Scientist: This site mixes exposed hydrophobic side chains with acidic and basic ones, mostly on helices, so an antibody has to cover greasy surface while accommodating the charges beside it. The target is a polymerase beta nucleotidyltransferase domain-containing protein from Gammaproteobacteria.

Its sequence is: MTSTVPADVYGLSQQALQQIKQCLASFSAIEQAILYGSRALGSFRPGSDIDMVIIGQQFSHQNLLQLLTALDDLLLPYNFDISRIQDIENKDLLSHIARVGKVIYQPVVKNV

The starting antibody Fv is: VH: EVTLKESGPALVKPTQTLTLTCTFSGFSLSDPLVSVGWIRQPPGKALEWLANIYFYDVEDYNPSLKNRLTISKDTSKNQVVLTMTNMDPVDTATYYCARYYSGYADVWGQGTMVTVSS VL: DIQMTQSPSSLSASVGDRVTITCLASEDIYNLLAWYQQKPGKAPKLLIYAADNLESGVPSRFSGSGSGTDYTLTISSLQPEDFATYYCQQALSASITFGGGTKVEIK

The two are predicted to dock like this:
């Protein structure tokens, strides 16, 4: 019997990535979580932030604060920079996310 | 099934404004990783990107043509419109619209030939 | 703007040949590169995205490789339906750019 250990993705161990996904899954209003920035590009350093944007019409600002607390409670050696897509006013950032963003969580796969 | 179709005039006189419409189906401009863009190709020449429009009222333009281009959308009609001013015979080309996902044009329209001639 | 220099501009090859096409970016594009195939009178078709991922329905004889500024499209055993023009495209910059194209002709 051969087993394969999953490789790190975006500089995150499979365990860390799974813990992050579990936190995201506790919020039913999250439709997508999209990674961007240096980790999405592969130019990250070990201490690089996890830059993430959340998609969900019903995902409130209060939900965002609760998500940040839940992620902090994981005690991972990463800083999270998380925004709701509707709160981003910088058009260059929105365009950048559209080109380089990587979906790391999507509980219901949508046709695109 | 994702589809896109270009429509507009086949013949335009020099100095006139070209208006092209891309009508699409099978997806929406409500996904932040999706955009619709325009690419042209003069006969026998390479592809040249013109403009993209994104979900969040963001447009990117080819900087060499920026002063001549406007891209807009009508999400209720599933349409994207390209306007190009001051047409010249060197602008004769096939014009394509395409759906972009995560920066790559994964579905293309069939293209429409536009000839600029007096 | 990120310049994409594609080479060769054309090549002649026989069915069964291994064909290699290169694309050089003027700066690091972090594997944000696509390859397209275009046959005469047809729209381009996406072959490879993110440097080395085959688009659905693309035959496995096509492969992409490279990193940084240097990228390669390989056709391991050229088939009659592969005679076409191939374009690379970078996806990092808001100013999207294509390579100049490589025409693959029958020898």
């Amino acid at each position: 019997m051969t087993s394969t250990v999953p490789a790190d993705v975006y500089g995150l161990s499979q365990q860390a990535l799974q813990q992050i996904k579990q936190c995201l899954a506790s919020f039913s209003a999250i439709e997508q979580a999209i990674l961007y920035g240096s980790r999405a590009l592969g130019s990250f350093r070990p201490g690089s932030d996890i830059d993430m944007v959340i998609i969900g019409q019903q995902f409130s600002h209060q939900n965002l604060l609760q998500l940040l607390t839940a992620l902090d409670d994981l005690l991972l050696p990463y800083n999270f920079d998380i925004s709701r897509i509707q709160d981003i006013e910088n058009k260059d950032l929105l365009s950048h996310i559209a080109r380089v963003g990587k979906v790391i969580y999507q509980p219901v796969v949508k046709n695109v | 099934e994702v589809t896109l179709k270009e429509s507009g005039p086949a013949l335009v006189k020099p100095t006139q404004t070209l208006t092209l419409t891309c009508t699409f189906s099978g997806f929406s401009l409500s996904d932040p990783l999706v955009s619709v863009g325009w690419i042209r190709q003069p006969p026998g020449k390479a592809l040249e990107w013109l403009a993209n429009i994104y979900f969040y009222d963001v447009e990117d333009y080819n900087p060499s043509l920026k002063n001549r281009l406007t891209i807009s959308k009508d999400t209720s009609k599933n349409q994207v419109v390209l306007t190009m001013t001051n047409m010249d015979p060197v602008d004769t080309a096939t014009y394509y619209c395409a759906r972009y996902y995560s920066g790559y044009a994964d579905v293309w329209g069939q293209g429409t030939m536009v000839t600029v001639s007096s | 703007d990120i310049q994409m220099t594609q080479s060769p501009s054309s090549l002649s090859a026989s069915v069964g040949d291994r064909v290699t096409i290169t694309c050089l970016a003027s700066e690091d594009i972090y594997n944000l590169l696509a390859w397209y195939q275009q046959k005469p009178g047809k729209a381009p078709k996406l072959l490879i995205y993110a440097a080395d991922n085959l688009e659905s329905g693309v035959p496995s004889r096509f492969s992409g490789s490279g990193s940084g500024t240097d990228y390669t499209l390989t056709i391991s055993s050229l088939q009659p339906e592969d005679f076409a023009t191939y374009y690379c495209q970078q996806a990092l910059s808001a100013s999207i750019t294509f390579g100049g194209g490589t025409k693959v002709e029958i020898k």

Colleague: Each gain or loss here reflects a computed assessment of a modelled structure, and neither structures nor affinities are measured. Numbering runs sequentially along each chain, without an antibody scheme. Every step starts from the best design so far, the reference, and is compared with it.

Scientist: What happens with light-chain Ala94 to Asp, in CDR-L3?

Colleague: The alanine only grazes target Ser95 and Arg99. The prediction is essentially unchanged, so the starting design remains the reference. The new carboxylate lies near target Asp92, a like charge, but any repulsion seems too weak to matter.

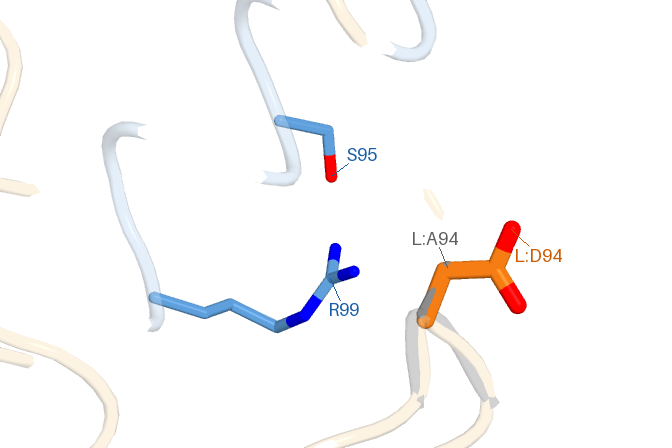
Light-chain Ala94 to Asp, with the old side chain gray, the new one orange, and target Ser95 and Arg99 blue. The close-ups each come from a single predicted structure, whose polar contacts are dashed; the text goes by what most predictions agree on, which may be fewer bonds.

Scientist: And light-chain Tyr30 to Trp, in CDR-L1?

Colleague: The tyrosine rests against target Leu41 and Ser43. This mutation gives a predicted loss and is dropped. The variant has no reliable modelled placement, so its contacts are unknown. Perhaps the larger indole fits poorly where a single ring sits.

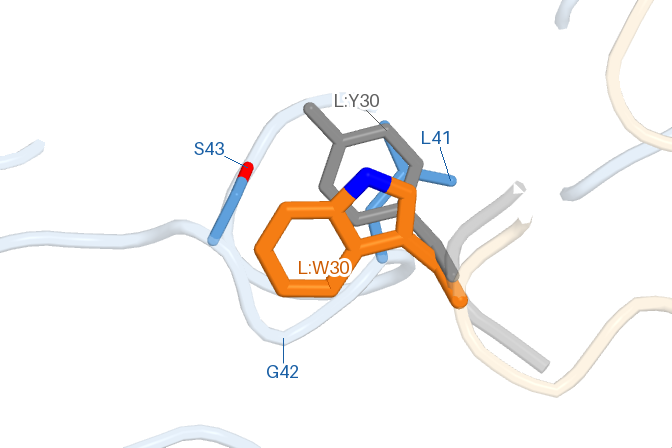
Light-chain Tyr30 to Trp, with target Leu41, Gly42 and Ser43.

Scientist: How about heavy-chain Leu33 to Tyr, in CDR-H1?

Colleague: The leucine contacts target Ile34, on a strand, and Ala98, on a helix. The result is a predicted loss, and the reference stands. Where this variant sits is uncertain. One possibility is that tyrosine brings its hydroxyl into nonpolar surroundings with no hydrogen-bond partner.

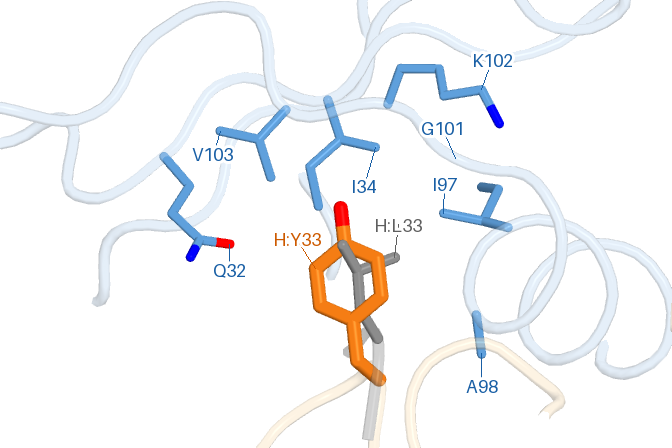
Heavy-chain Leu33 to Tyr, with target residues including Ile34, Ala98 and Val103.

Scientist: What does heavy-chain Leu33 to Phe do?

Colleague: It replaces the same leucine against target Ile34 and Ala98. This is a predicted gain, and the variant becomes the reference. The ring keeps those contacts and reaches target Gly101 and Val103. Elsewhere, heavy-chain Tyr54 now meets target Ser95, and light-chain Ala91 gains a backbone hydrogen bond to target Arg99, although heavy-chain Asp60 comes near the like-charged target Asp92. Phenylalanine probably covers the hydrophobic patch more fully, and the contrast with tyrosine points to the hydroxyl as the liability.

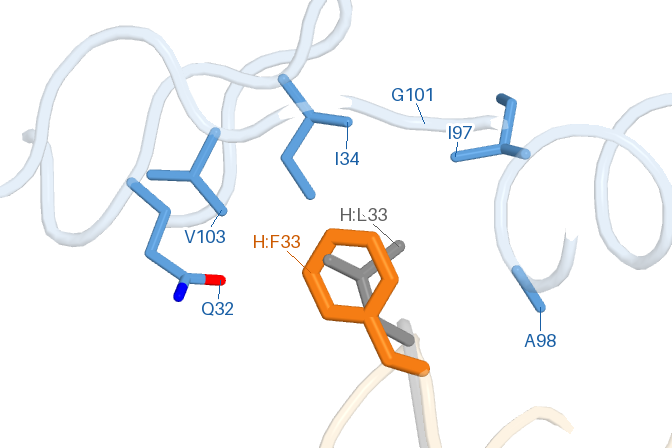
Heavy-chain Leu33 to Phe, with target residues including Ile34, Ala98, Gly101 and Val103.

Scientist: What follows from light-chain Leu92 to Asp, in CDR-L3?

Colleague: The leucine makes a backbone hydrogen bond to target Arg99. A large predicted loss follows, so leucine stays. No dependable arrangement emerges for the complex. An acid near arginine may look attractive, but stripping water from a carboxylate is costly, and the substitution might also disturb the loop that presents the bond.

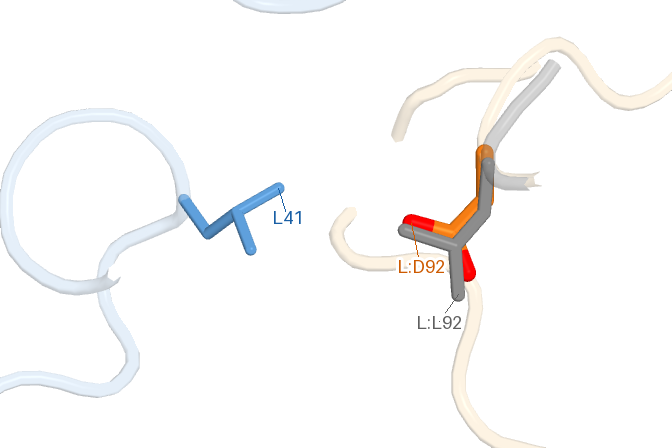
Light-chain Leu92 to Asp, with target Leu41.

Scientist: In CDR-H2, what about heavy-chain Val58 to Trp?

Colleague: The valine lies against target Lys91 and Leu94. The predicted loss is large, and the mutation is discarded. Tryptophan still touches target Lys91 but trades Leu94 for Ser95. Its bulk probably prevents the loop from settling closely against this helix.

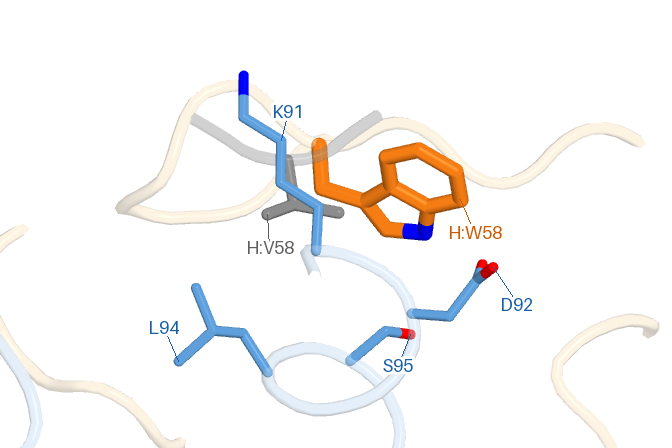
Heavy-chain Val58 to Trp, with target Lys91, Asp92, Leu94 and Ser95.

Scientist: How does light-chain Ser93 to Asp fare?

Colleague: This CDR-L3 serine has only marginal contact with target Arg99. The step comes out about level, leaving the reference as it is. Aspartate likewise just brushes the arginine, with no salt bridge modelled. Opposite charges apparently need suitable geometry as well as proximity.

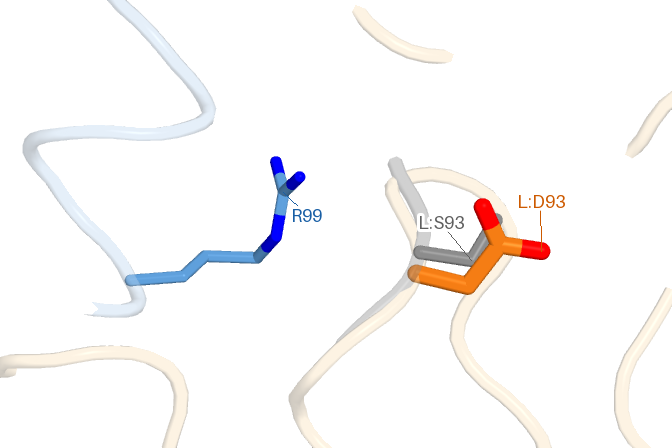
Light-chain Ser93 to Asp, with target Arg99.

Scientist: And heavy-chain Val58 to Ala?

Colleague: Again the valine starts against target Lys91 and Leu94. There is no appreciable predicted change, and valine is retained. Alanine keeps only the target Lys91 contact, while light-chain Ser93 picks up a backbone hydrogen bond to target Arg99. Since alanine also gives up target Leu94, crowding is a likelier explanation for tryptophan's result than that missing contact.

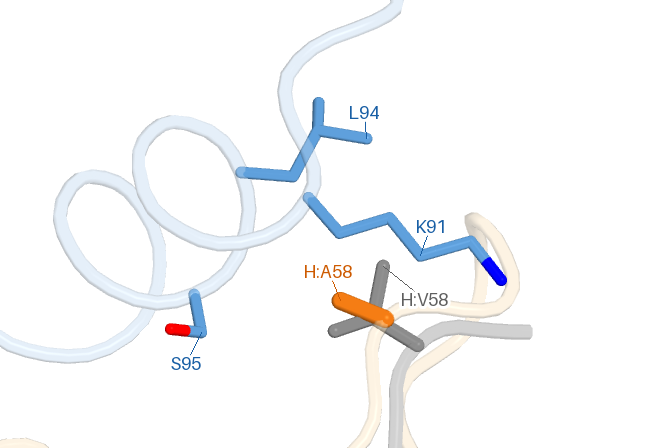
Heavy-chain Val58 to Ala, with target Lys91, Leu94 and Ser95.

Scientist: What comes of light-chain Ala94 to Tyr?

Colleague: The alanine sits at the fringe of target Ser95 and Arg99. Tyrosine brings a predicted loss and is not kept. It merely skims target Arg99, so the contacts do not explain the loss. The ring may be awkward to accommodate while adding no useful packing.

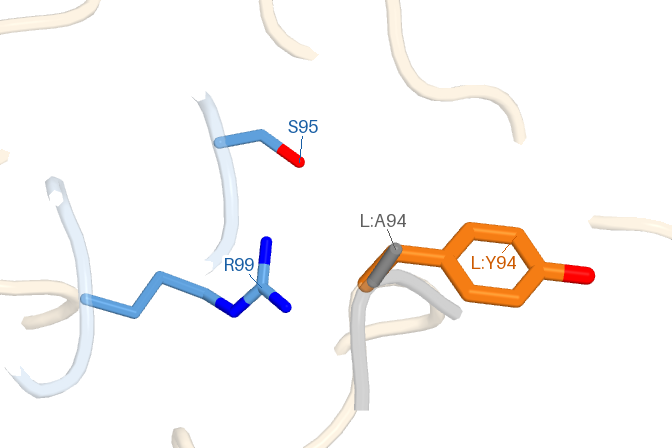
Light-chain Ala94 to Tyr, with target Ser95 and Arg99.

Scientist: Suppose the mutation is heavy-chain Phe33 to Val?

Colleague: The phenylalanine spans target Ile34, Ala98, Gly101 and Val103. Replacing it causes a large predicted loss, so the ring stays. Valine reaches only target Ile34. The changes that accompanied phenylalanine at heavy-chain Tyr54 and Asp60 and light-chain Ala91 disappear, though light-chain Ser93 gains a backbone hydrogen bond to target Arg99. Valine seems too short to bridge strand and helix, so hydrophobicity alone is insufficient.

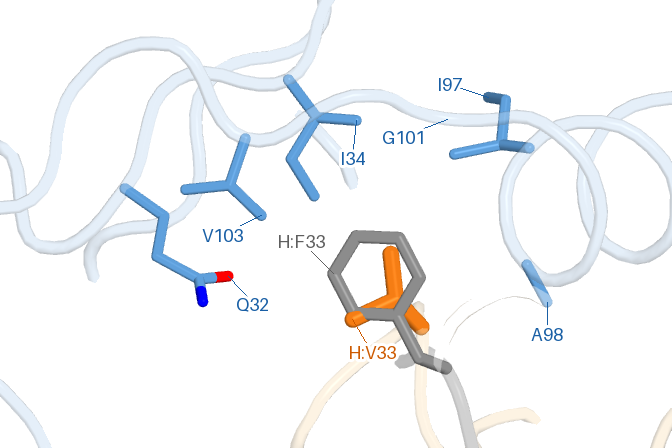
Heavy-chain Phe33 to Val, with target residues including Ile34, Ala98, Gly101 and Val103.

Scientist: What about heavy-chain Tyr56 to Ser, in CDR-H2?

Colleague: The tyrosine leans on target Ile85 and Leu94. This step produces a large predicted loss, and the reference holds. The variant cannot be placed with confidence, but a small polar serine would presumably leave those hydrophobic side chains uncovered.

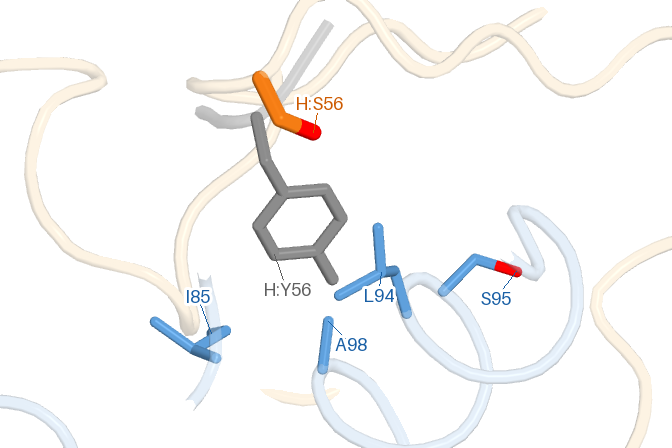
Heavy-chain Tyr56 to Ser, laid onto the earlier design's pose, with target Ile85, Leu94, Ser95 and Ala98.

Scientist: How does heavy-chain Pro32 to Val turn out?

Colleague: In the reference, this CDR-H1 proline lightly touches target Gln32, Ile34, Ile55, Ile85 and Ala98. Valine yields a predicted gain and joins heavy-chain Phe33 in the new reference. Its contacts remain faint, with target Ile97 replacing Ile55, and hardly account for the result. Removing proline's backbone constraint may let the loop seat the neighbouring ring better.

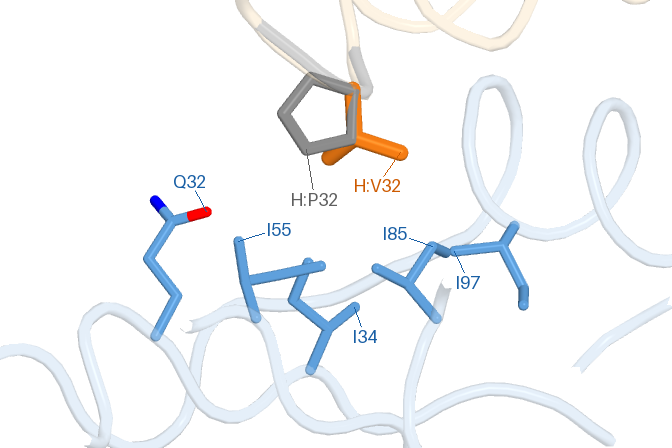
Heavy-chain Pro32 to Val, with target Gln32, Ile34, Ile55, Ile85 and Ile97.

Scientist: With that valine present, what does heavy-chain Phe33 to Leu do?

Colleague: The ring still covers target Ile34, Ala98, Gly101 and Val103. Restoring leucine is a predicted loss, so phenylalanine is carried forward. Leucine holds only target Ala98. Heavy-chain Val32 now settles against target Ile85, but heavy-chain Tyr54 loses target Ser95, and heavy-chain Asp60 is no longer close to target Asp92. The ring's broader coverage appears to matter with either neighbour.

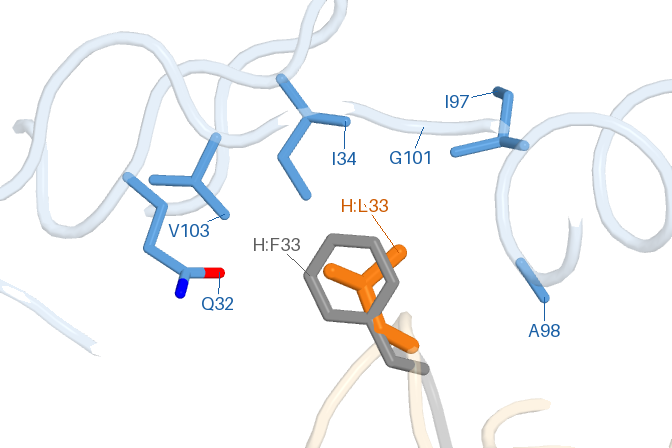
Heavy-chain Phe33 to Leu, with target residues including Ile34, Ala98, Gly101 and Val103.

Scientist: And light-chain Ala91 to Ser, in CDR-L3?

Colleague: The alanine has a backbone hydrogen bond to target Arg99. A predicted gain makes this variant the reference. Serine keeps the same bond, so its contacts offer no explanation. The hydroxyl might steady the loop from within the antibody.

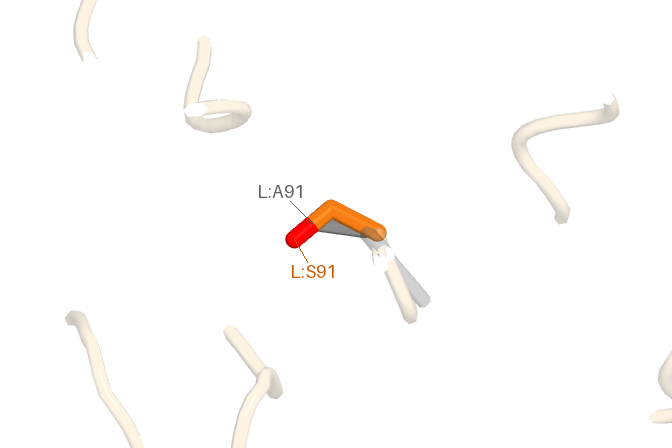
Light-chain Ala91 to Ser, with no target residue close enough to be drawn.

Scientist: What happens with heavy-chain Ser35 to Ala, in CDR-H1?

Colleague: The serine has no consistent contact with the target. The prediction stays about the same, and the mutation is not adopted. Alanine makes no lasting contact either, suggesting that this hydroxyl matters little to the interface.

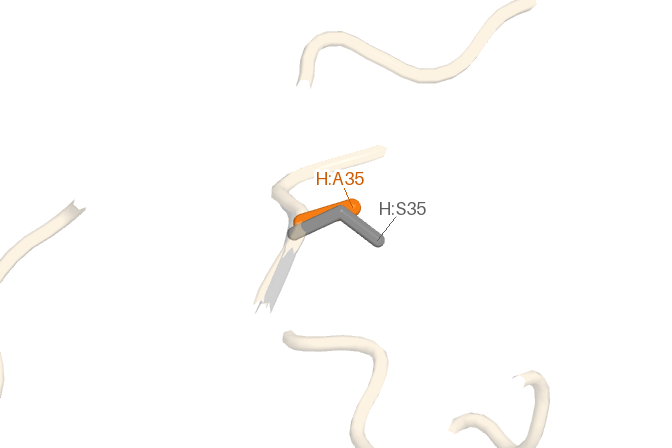
Heavy-chain Ser35 to Ala, with no target residue near enough to be shown.

Scientist: Which design is best overall?

Colleague: The one combining heavy-chain Pro32 to Val, heavy-chain Leu33 to Phe and light-chain Ala91 to Ser. It shows a large predicted gain over the start, and its interface is modelled with confidence.

Its sequence is: VH: EVTLKESGPALVKPTQTLTLTCTFSGFSLSDVFVSVGWIRQPPGKALEWLANIYFYDVEDYNPSLKNRLTISKDTSKNQVVLTMTNMDPVDTATYYCARYYSGYADVWGQGTMVTVSS VL: DIQMTQSPSSLSASVGDRVTITCLASEDIYNLLAWYQQKPGKAPKLLIYAADNLESGVPSRFSGSGSGTDYTLTISSLQPEDFATYYCQQSLSASITFGGGTKVEIK

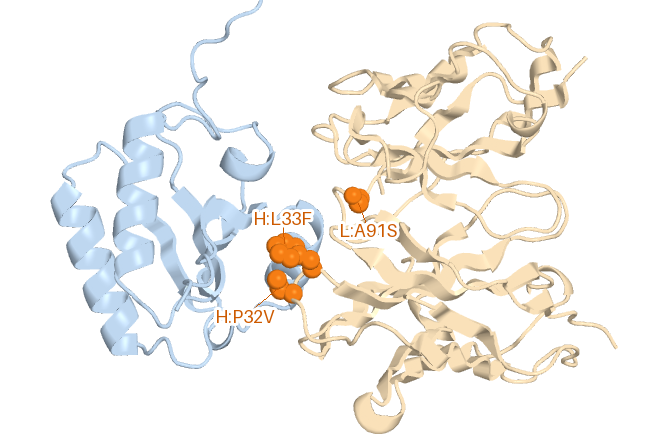
The whole final complex, with the target pale blue, the binder pale orange and the side chains that differ from the start as orange spheres.

Scientist: So what does this target want from a binder?

Colleague: On the heavy chain, the predictions favor a nonpolar aromatic ring at position 33, covering target Ile34, Ala98, Gly101 and Val103, with valine beside it at 32. They favor keeping heavy-chain Tyr56 against target Ile85, and a small side chain at heavy-chain 58, next to target Lys91. Heavy-chain Tyr54 contacts target Ser95 and Ala98, while heavy-chain Asp60 hydrogen-bonds to target Ser95 and forms a salt bridge with Arg99, though no mutation tests either position.

On the light chain, they favor Tyr30 against target Leu41 and Ser43. Light-chain Ser91, Leu92 and Ser93 hold target Arg99 through backbone hydrogen bonds, and that leucine also rests on target Leu41. Light-chain Leu32, untested, covers target Val100.

The predictions argue against tyrosine or shorter aliphatic residues at heavy-chain 33, serine at heavy-chain 56, aspartate at light-chain 92, and extra aromatic bulk at heavy-chain 58 or light-chain 30 and 94. None of the acids tried in CDR-L3 brings a predicted gain, despite the nearby target arginine.